Reading an antibody interface on a Campylobacter DUF2442 protein

The starting design was an antibody Fv that sat on a DUF2442 domain-containing protein from Campylobacter, mainly through its heavy-chain loops. Every structure here was modelled, and the effect of each change on binding was computed rather than measured.

Target sequence: MFCKITSVKALENYTLLIGFDDGKKFIYDILSLCEKFEVFRDLKTIKGLFKQVKIEPKGYALSWNSSIDISADEIYFGDTTKFVGG

Starting design: VH: QVQLVQSGAEVKKPGSSVKVSCKASGGTRKPYVLSWVRQAPGQGLEWMGGIVFGRGTTNYAQKFQGRVTITADESTSTAYMELSSLRSEDTAVYYCAREEREYSRLRARSRVYLAIWGQGTTVTVSS VL: QSALTQPASVSASPGQSITISCTGTSSDDELGNGVSWYQQHPGKAPKLLIFDVSKRASGVSHRFSGSKSGNTASLTISGLQAEDEADYYCASQDEDGNWVFGTGTKVTVL

Predicted structure:
Amino acid sequence: MFCKITSVKALENYTLLIGFDDGKKFIYDILSLCEKFEVFRDLKTIKGLFKQVKIEPKGYALSWNSSIDISADEIYFGDTTKFVGG
Amino acid sequence: QVQLVQSGAEVKKPGSSVKVSCKASGGTRKPYVLSWVRQAPGQGLEWMGGIVFGRGTTNYAQKFQGRVTITADESTSTAYMELSSLRSEDTAVYYCAREEREYSRLRARSRVYLAIWGQGTTVTVSS
Amino acid sequence: QSALTQPASVSASPGQSITISCTGTSSDDELGNGVSWYQQHPGKAPKLLIFDVSKRASGVSHRFSGSKSGNTASLTISGLQAEDEADYYCASQDEDGNWVFGTGTKVTVL
């Protein structure tokens, strides 16, 4: 089973609203990743970068640049995600 | 130490339904996919479908679409697979198996594998 | 609907090495999500041996190794032992999240 990302919206305080093709939606907190993985720190320190999030081909991942990405499965099956509905 | 324990063997008549249970033990709290795989006597492994525990999303193999229903009771950590309109060729051992995954950082799909298997449930369909 | 192609059987004497192939049917990399290998003794559930092409599951003997080249994955069993007599299946997930198993290989230790 593979659930694809169909929507992403950058919210306040380095959070994302993420929708999947099964209708599920999540609030995902990037700040916790910044504490765990140094590569995500740029999302806080480079002006405008956080809002440049995009959905990679076929919905497999979100990315901000060539160095910063997160997989759809990491979001969908992760323990840091708050569900909004679906 | 996750373990999957399945319900006991069943003998069924053609045209009836069977519902096999698969209970997870060992305290899993994160969402995971539980797949159902069957094996007819002397035959290979055949994937039937799966469910995401914690989300409820299901996916069915096309061959079983319309005959299989997979459900989960999260309060008891138990999944169920129901196969309807049974025929003699549905005689098989039915396994539940839990997916594990390694997330990809190269914008590729996760690496997925069936890490933990139940002991199997023999279903015999005979007149 | 498609299955991954494996040889139906492979035989060797104790101490020899064998290799089991697992081939997709398309020029697209059907094994691109990784390949896993499963061992099944008679009357038992399948047991994970290898995941992500070449990584051994916990507790699996170093005699088992996996590799992939193009659309073909391989399982090698070195130093063949009597307890290696079993059925072996490869598997991968397609792009829609459906599992595809190999046709299975019976290994006989002579």

Numbering runs sequentially along each chain. Binder residues are marked VH or VL, and unmarked residues belong to the target.

CDR-H1 lay against Phe77 and Asp79, while CDR-H2 covered Met1, Asp22 and the aromatic group of Phe26, Tyr76 and Phe83. CDR-H3 faced acidic residues, forming salt bridges with Glu56 and Asp73, and CDR-L3 reached Met1 and Lys58. Each step was compared with the parent, meaning the best design up to that point.

The first step made VH V52M and N59L in CDR-H2. VH Val52 had packed against Met1 and Tyr76, and VH Asn59 against Met1. The takeaway was that predicted binding deteriorated sharply. No reliable pose emerged, so the contacts could not explain the loss.

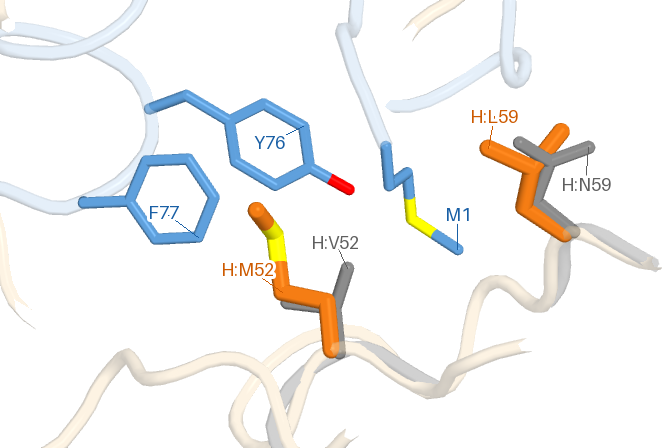
VH V52M and N59L, laid onto the parent's pose near Met1, Tyr76 and Phe77, with old side chains gray, new ones orange and target residues blue. These views use one predicted model apiece and draw its polar contacts as dashes; a bond that most other predictions lack is treated as absent in the text.

Step two combined VH R55Y, N59K and V112M. VH Arg55 had lain on the aromatic group and hydrogen-bonded to Lys24 and Tyr76, VH Asn59 had touched Met1, and VH Val112 had no steady contact. The set was likely an improvement and became the parent. VH Tyr55 covered the same patch, VH Met112 grazed Asp73, and the pose shifted so that VH Val33, Val52, Thr57 and Lys59 all met Phe2. Enclosing that hydrophobic ring may have outweighed a lost salt bridge to Asp73.

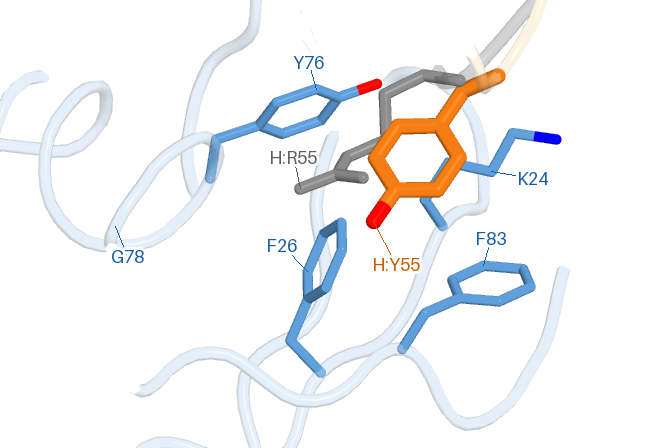
VH R55Y beside Lys24, Phe26, Tyr76 and Phe83.

Next came VH Y32G, K59R and R109K. VH Lys59 had packed on Phe2, while VH Tyr32 and Arg109 had only brushed Phe77 and Ser71. In terms of predicted binding, the variant was inferior to the parent. VH Arg59 exchanged that packing for a hydrogen bond to the Phe2 backbone, and the other two stayed marginal. Preserving charge evidently was not enough, though glycine may also have loosened CDR-H1.

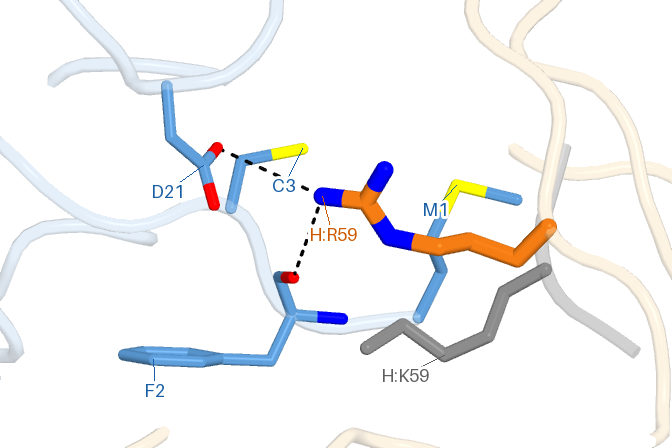
VH K59R near Met1, Phe2 and Cys3.

Step four paired the reversion VH Y55R with VL A57P. VH Tyr55 had covered Lys24 and the aromatic group, and VL Ala57 had no steady contact. Here the takeaway was better predicted binding, and both mutations were carried forward. VH Arg55 packed on Tyr76 and Phe83, and VH Lys59 gained hydrogen bonds to Tyr60 and the Phe2 backbone. VL Pro57 stayed off the target, so any contribution from it was presumably indirect.

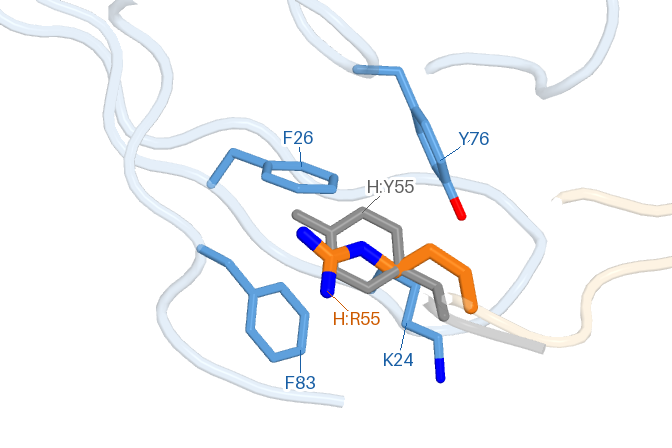
VH Y55R beside Lys24, Phe26, Tyr76 and Phe83.

Step five made VH V52F and T58H. VH Val52 had nestled among Phe2, Tyr76 and Phe77, while VH Thr58 had grazed Phe2. This was likely a major setback. VH Phe52 reached Cys3 but left Tyr76, VH His58 remained peripheral, and neighbours lost packing on Phe77 and Phe83. As with methionine earlier, a larger side chain may have crowded a space suited to valine.

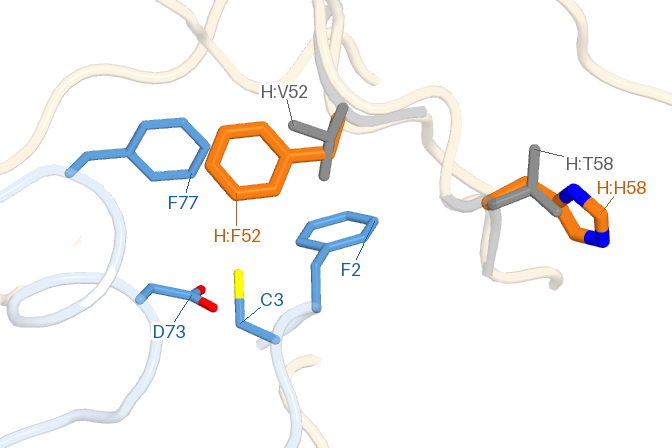
VH V52F and T58H near Phe2, Cys3 and Phe77, with the parent laid onto the new pose.

VH K30R, Y103I and A108I followed. VH Lys30 had formed a salt bridge with Asp79, and VH Tyr103 had packed on Lys36, Phe37 and Glu74. VH Ala108 had fitted against Phe37, Phe40 and Ile70, pairing its backbone with Ser71. For binding, the trio presumably left the design far below the parent. VH Arg30 touched Asp79 without the bridge, and both isoleucines made only glancing contacts. The recess around the alanine was probably too tight for a branched side chain.

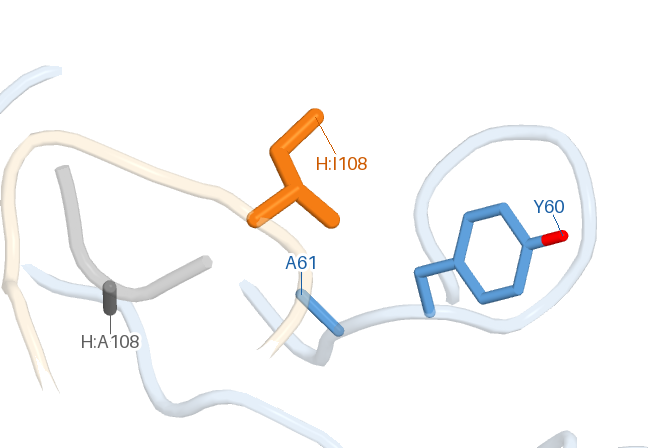
VH A108I near Tyr60 and Ala61, with the parent laid onto the new pose.

Step seven made VL N33S and D94V. VL Asn33 in CDR-L1 had packed on Met1, which VL Asp94 in CDR-L3 had just brushed. The computed takeaway was a steep decline in binding. Neither replacement held a steady contact, and VH Lys59 lost its bond to Tyr60. The light chain may have helped position the target's N-terminus for CDR-H2.

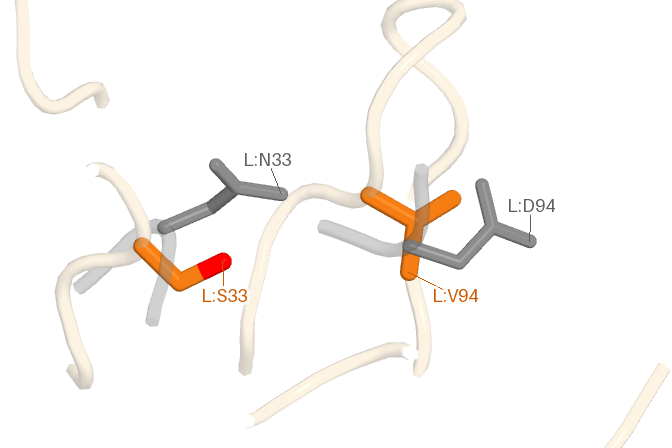
VL N33S and D94V, with the parent laid onto the new pose and no target residue close enough to draw.

Step eight combined VH K59N and Y103F. VH Lys59 had engaged Phe2 and Tyr60, and VH Tyr103 had lain on Lys36, Phe37 and Glu74. The pair was likely a serious setback. VH Phe103 kept Phe37 and Glu74, but the pose shifted, with VH Asn59 and Val33 returning to Met1. This echo of the starting arrangement suggested that lysine helped hold the pose around Phe2.

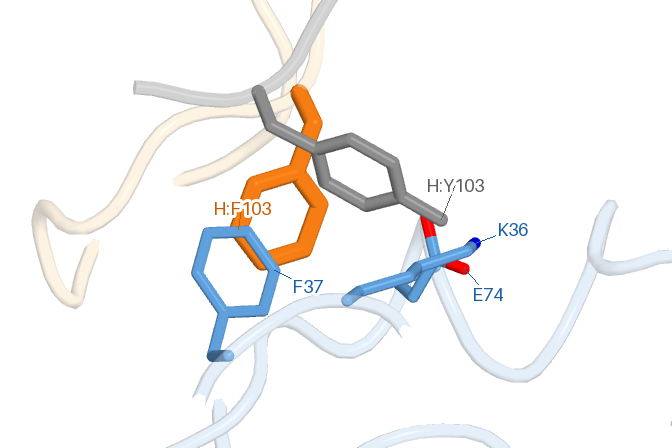
VH Y103F beside Lys36, Phe37 and Glu74.

Then came VH K30Y and T58L with VL G97F. VH Lys30 had paired with Asp79, VH Thr58 had skimmed Phe2, and VL Gly97 had skimmed Met1 and Tyr60. In modelled binding, the variant was far inferior to the parent. VL Phe97 packed on Met1 and Tyr60, but VH Tyr30 lost contact and VH Lys59 lost both hydrogen bonds. The added packing apparently could not repay those polar losses.

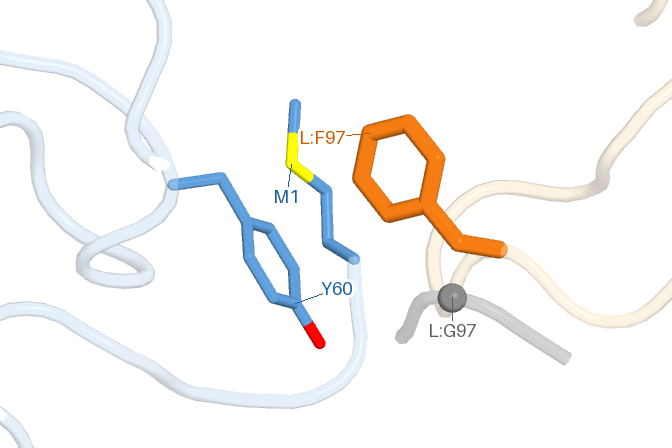
VL G97F beside Met1 and Tyr60.

Step ten made VH Y103F and L106R in CDR-H3. VH Tyr103 had rested on Lys36, Phe37 and Glu74, while VH Leu106 had grazed Phe37. The takeaway was improved predicted binding, and this became the parent. Both replacements kept the same contacts, leaving the gain unexplained, although extra positive charge might suit this acidic face. The result also pointed to VH K59N as the likelier problem in step eight.

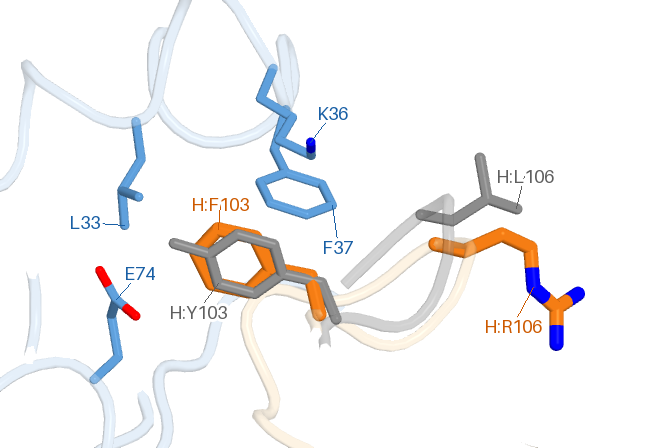
VH Y103F and L106R near Leu33, Lys36, Phe37 and Glu74.

Step eleven introduced VH Y32T and R109P. VH Tyr32 had brushed Phe77, and VH Arg109 had by now formed salt bridges with Glu56 and Asp69. This was likely a large setback. VH Thr32 lost contact, VH Pro109 lay on Phe2 and Tyr60, and the pose shifted, taking VH Val33, Val52 and Thr57 off Phe2. Proline removed a charge and may also have bent the loop.

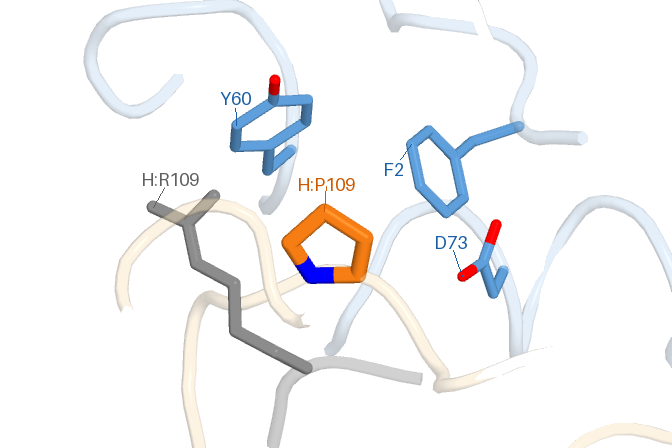
VH R109P near Phe2, Tyr60 and Asp73, with the parent laid onto the new pose.

VH S104L and S110F came next. VH Ser104 had grazed Phe37, while VH Ser110 had hydrogen-bonded to Ser71 through backbone and side chain. As a binder, the variant was presumably much poorer than the parent. VH Leu104 made no steady contact, and VH Phe110 pressed on Ser71, Asp73 and Glu74 without those bonds. A bulky ring probably suited this polar spot badly.

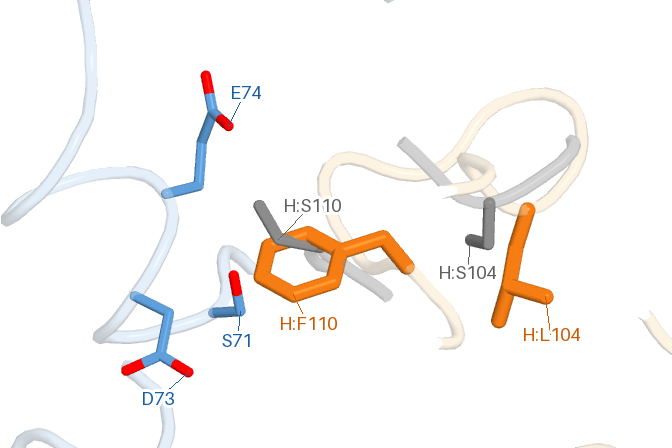
VH S110F and S104L, with Ser71, Asp73 and Glu74.

Step thirteen paired VH R55F with VL G97R. VH Arg55 had packed on Lys24, Tyr76 and Phe83, and VL Gly97 had skimmed Met1 and Tyr60. The takeaway was that predicted binding held about steady, so the parent stayed. VH Phe55 added Phe26 and VL Arg97 packed on Met1, Phe2 and Tyr60, but VH Val33 and Thr57 left Phe2. Gains and losses seemingly cancelled.

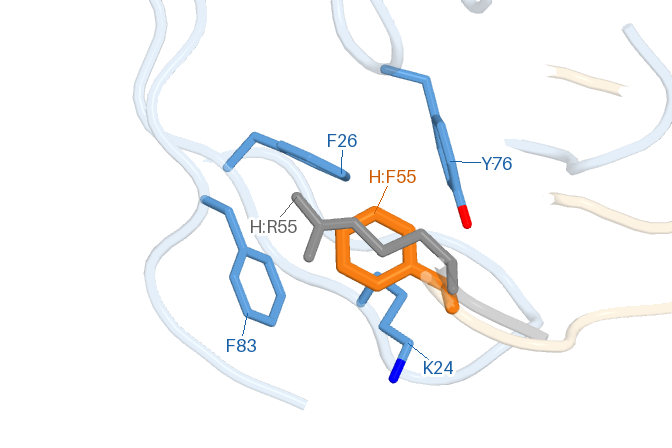
VH R55F beside Lys24, Phe26, Tyr76 and Phe83.

Step fourteen made VH T58L and R101P. VH Thr58 had brushed Phe2, whereas VH Arg101 had formed a salt bridge with Glu74, packed on Phe77 and bonded to its backbone. The pair was likely a severe setback. VH Leu58 stayed marginal, VH Pro101 lost all those contacts, and VH Phe103 left Lys36 and Phe37. The arginine had probably anchored this part of CDR-H3.

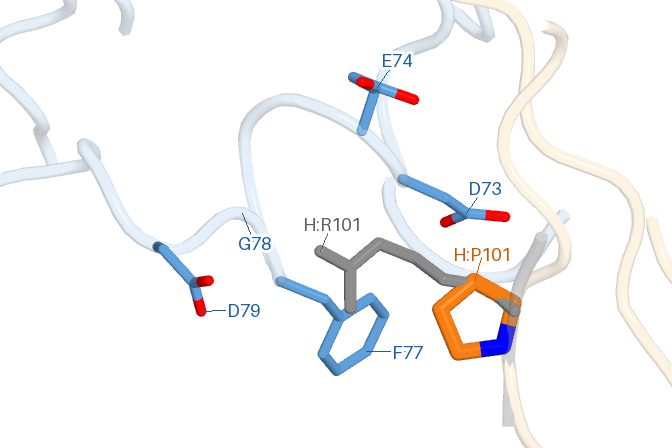
VH R101P near Asp73, Glu74 and Phe77.

Step fifteen combined VH R55F, K59W and R107F. VH Arg55 had covered Lys24, Tyr76 and Phe83, VH Lys59 had held Phe2 and Tyr60, and VH Arg107 had paired with Asp69. In predicted binding, the result fell far short of the parent. VH Phe55 packed as in step thirteen, but VH Trp59 moved to Met1, VH Phe107 lost the salt bridge, and the shifted pose pulled CDR-H2 off Phe2. The latter two mutations were the likelier causes.

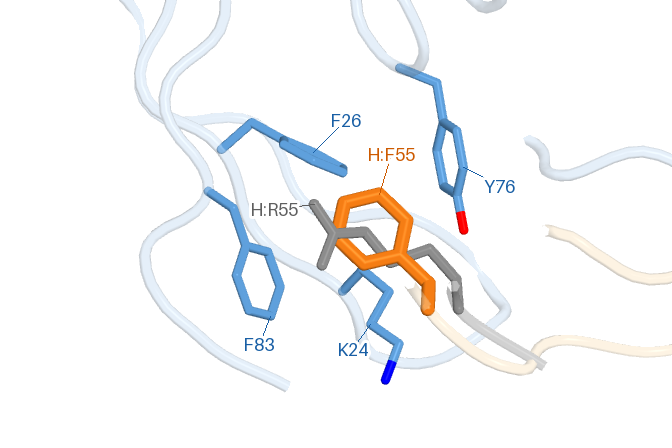
VH R55F against Lys24, Phe26, Tyr76 and Phe83.

VH F103S and VL Q93H followed. VH Phe103 had packed on Lys36, Phe37 and Glu74, and VL Gln93 had bonded to the Met1 backbone. The takeaway was weaker predicted binding. VL His93 preserved its bond, while VH Ser103 offered only a hydrogen bond to Glu74, probably a poor exchange for the ring's broad contact.

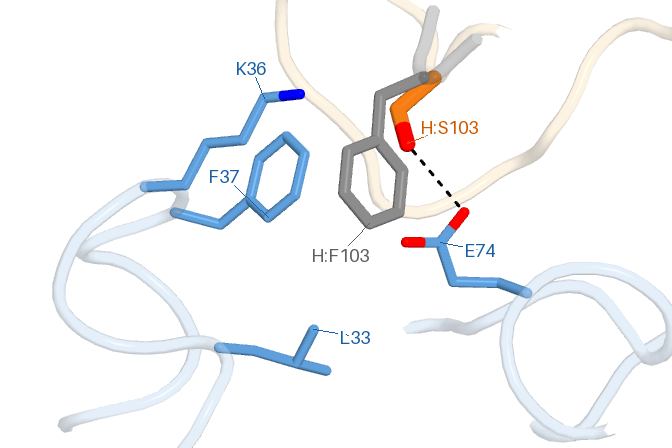
VH F103S near Lys36, Phe37 and Glu74.

Step seventeen made VH R106K and M112I with VL D96N. VH Arg106 had grazed Phe37, and VH Met112 had grazed Met1 and Asp73. VL Asp96 had formed a salt bridge with Lys58 and a backbone hydrogen bond to Tyr60. The set was likely a major setback. The VH replacements made little or no contact, and VL Asn96 bonded to Lys4 instead. Losing the charge opposite Lys58 was a plausible cause.

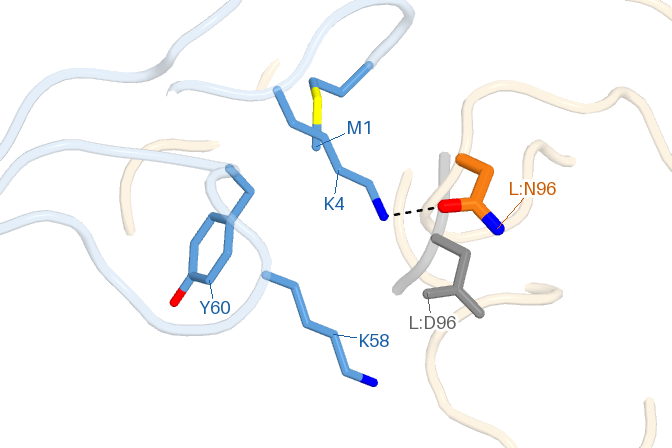
VL D96N near Lys4, Lys58 and Tyr60.

Step eighteen made VH F103Y and R106I. VH Phe103 had lain on Lys36, Phe37 and Glu74, with VH Arg106 brushing Phe37. For binding, this presumably put the design far below the parent. VH Tyr103 kept only Glu74, and VH Ile106 had no steady contact. Since tyrosine had packed fully in an earlier parent, the branched isoleucine may have disturbed the loop.

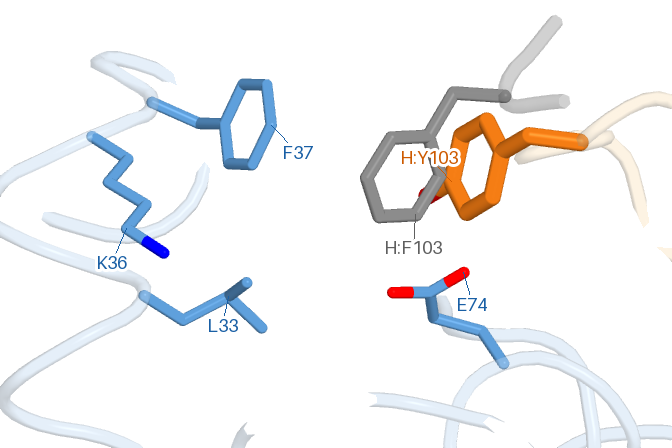
VH F103Y near Lys36, Phe37 and Glu74.

The best design was therefore the one from step ten, carrying VH N59K, Y103F, L106R and V112M and VL A57P. It was predicted to bind far better than the start, with a confidently modelled interface.

Final design: VH: QVQLVQSGAEVKKPGSSVKVSCKASGGTRKPYVLSWVRQAPGQGLEWMGGIVFGRGTTKYAQKFQGRVTITADESTSTAYMELSSLRSEDTAVYYCAREEREFSRRRARSRMYLAIWGQGTTVTVSS VL: QSALTQPASVSASPGQSITISCTGTSSDDELGNGVSWYQQHPGKAPKLLIFDVSKRPSGVSHRFSGSKSGNTASLTISGLQAEDEADYYCASQDEDGNWVFGTGTKVTVL

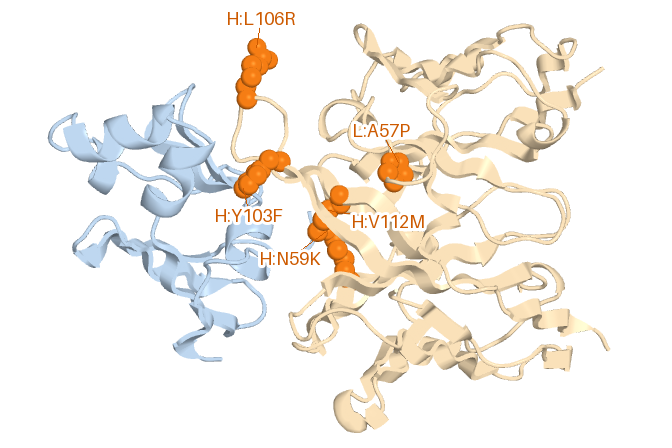
The whole final complex, with the target pale blue, the binder pale orange and side chains that differ from the start as orange spheres.

Because mutations always came in groups, the preferences of single positions remain inferences. The predictions favored compact side chains, VH Val33, Val52 and Thr57, around Phe2 and the neighbouring surface, with VH Lys59 reaching both Phe2 and Tyr60. VH position 55 seemed to accept arginine or an aromatic ring over Tyr76 and Phe83.

In CDR-H3, they favored arginines at VH 101, 107 and 109 facing Glu74, Asp69 and Glu56, and a ring at VH 103 over Lys36 and Phe37. They also favored a small VH Ala108 and a polar VH Ser110 bonded to Ser71. The light chain contributed VL Asn33 and Gln93 at Met1, and an acidic VL Asp96 opposite Lys58.

The changes to avoid, by these predictions, were added bulk at VH 52, 108 or 110, proline in place of the CDR-H3 arginines, the loss of salt bridges, and replacement of VH Lys59.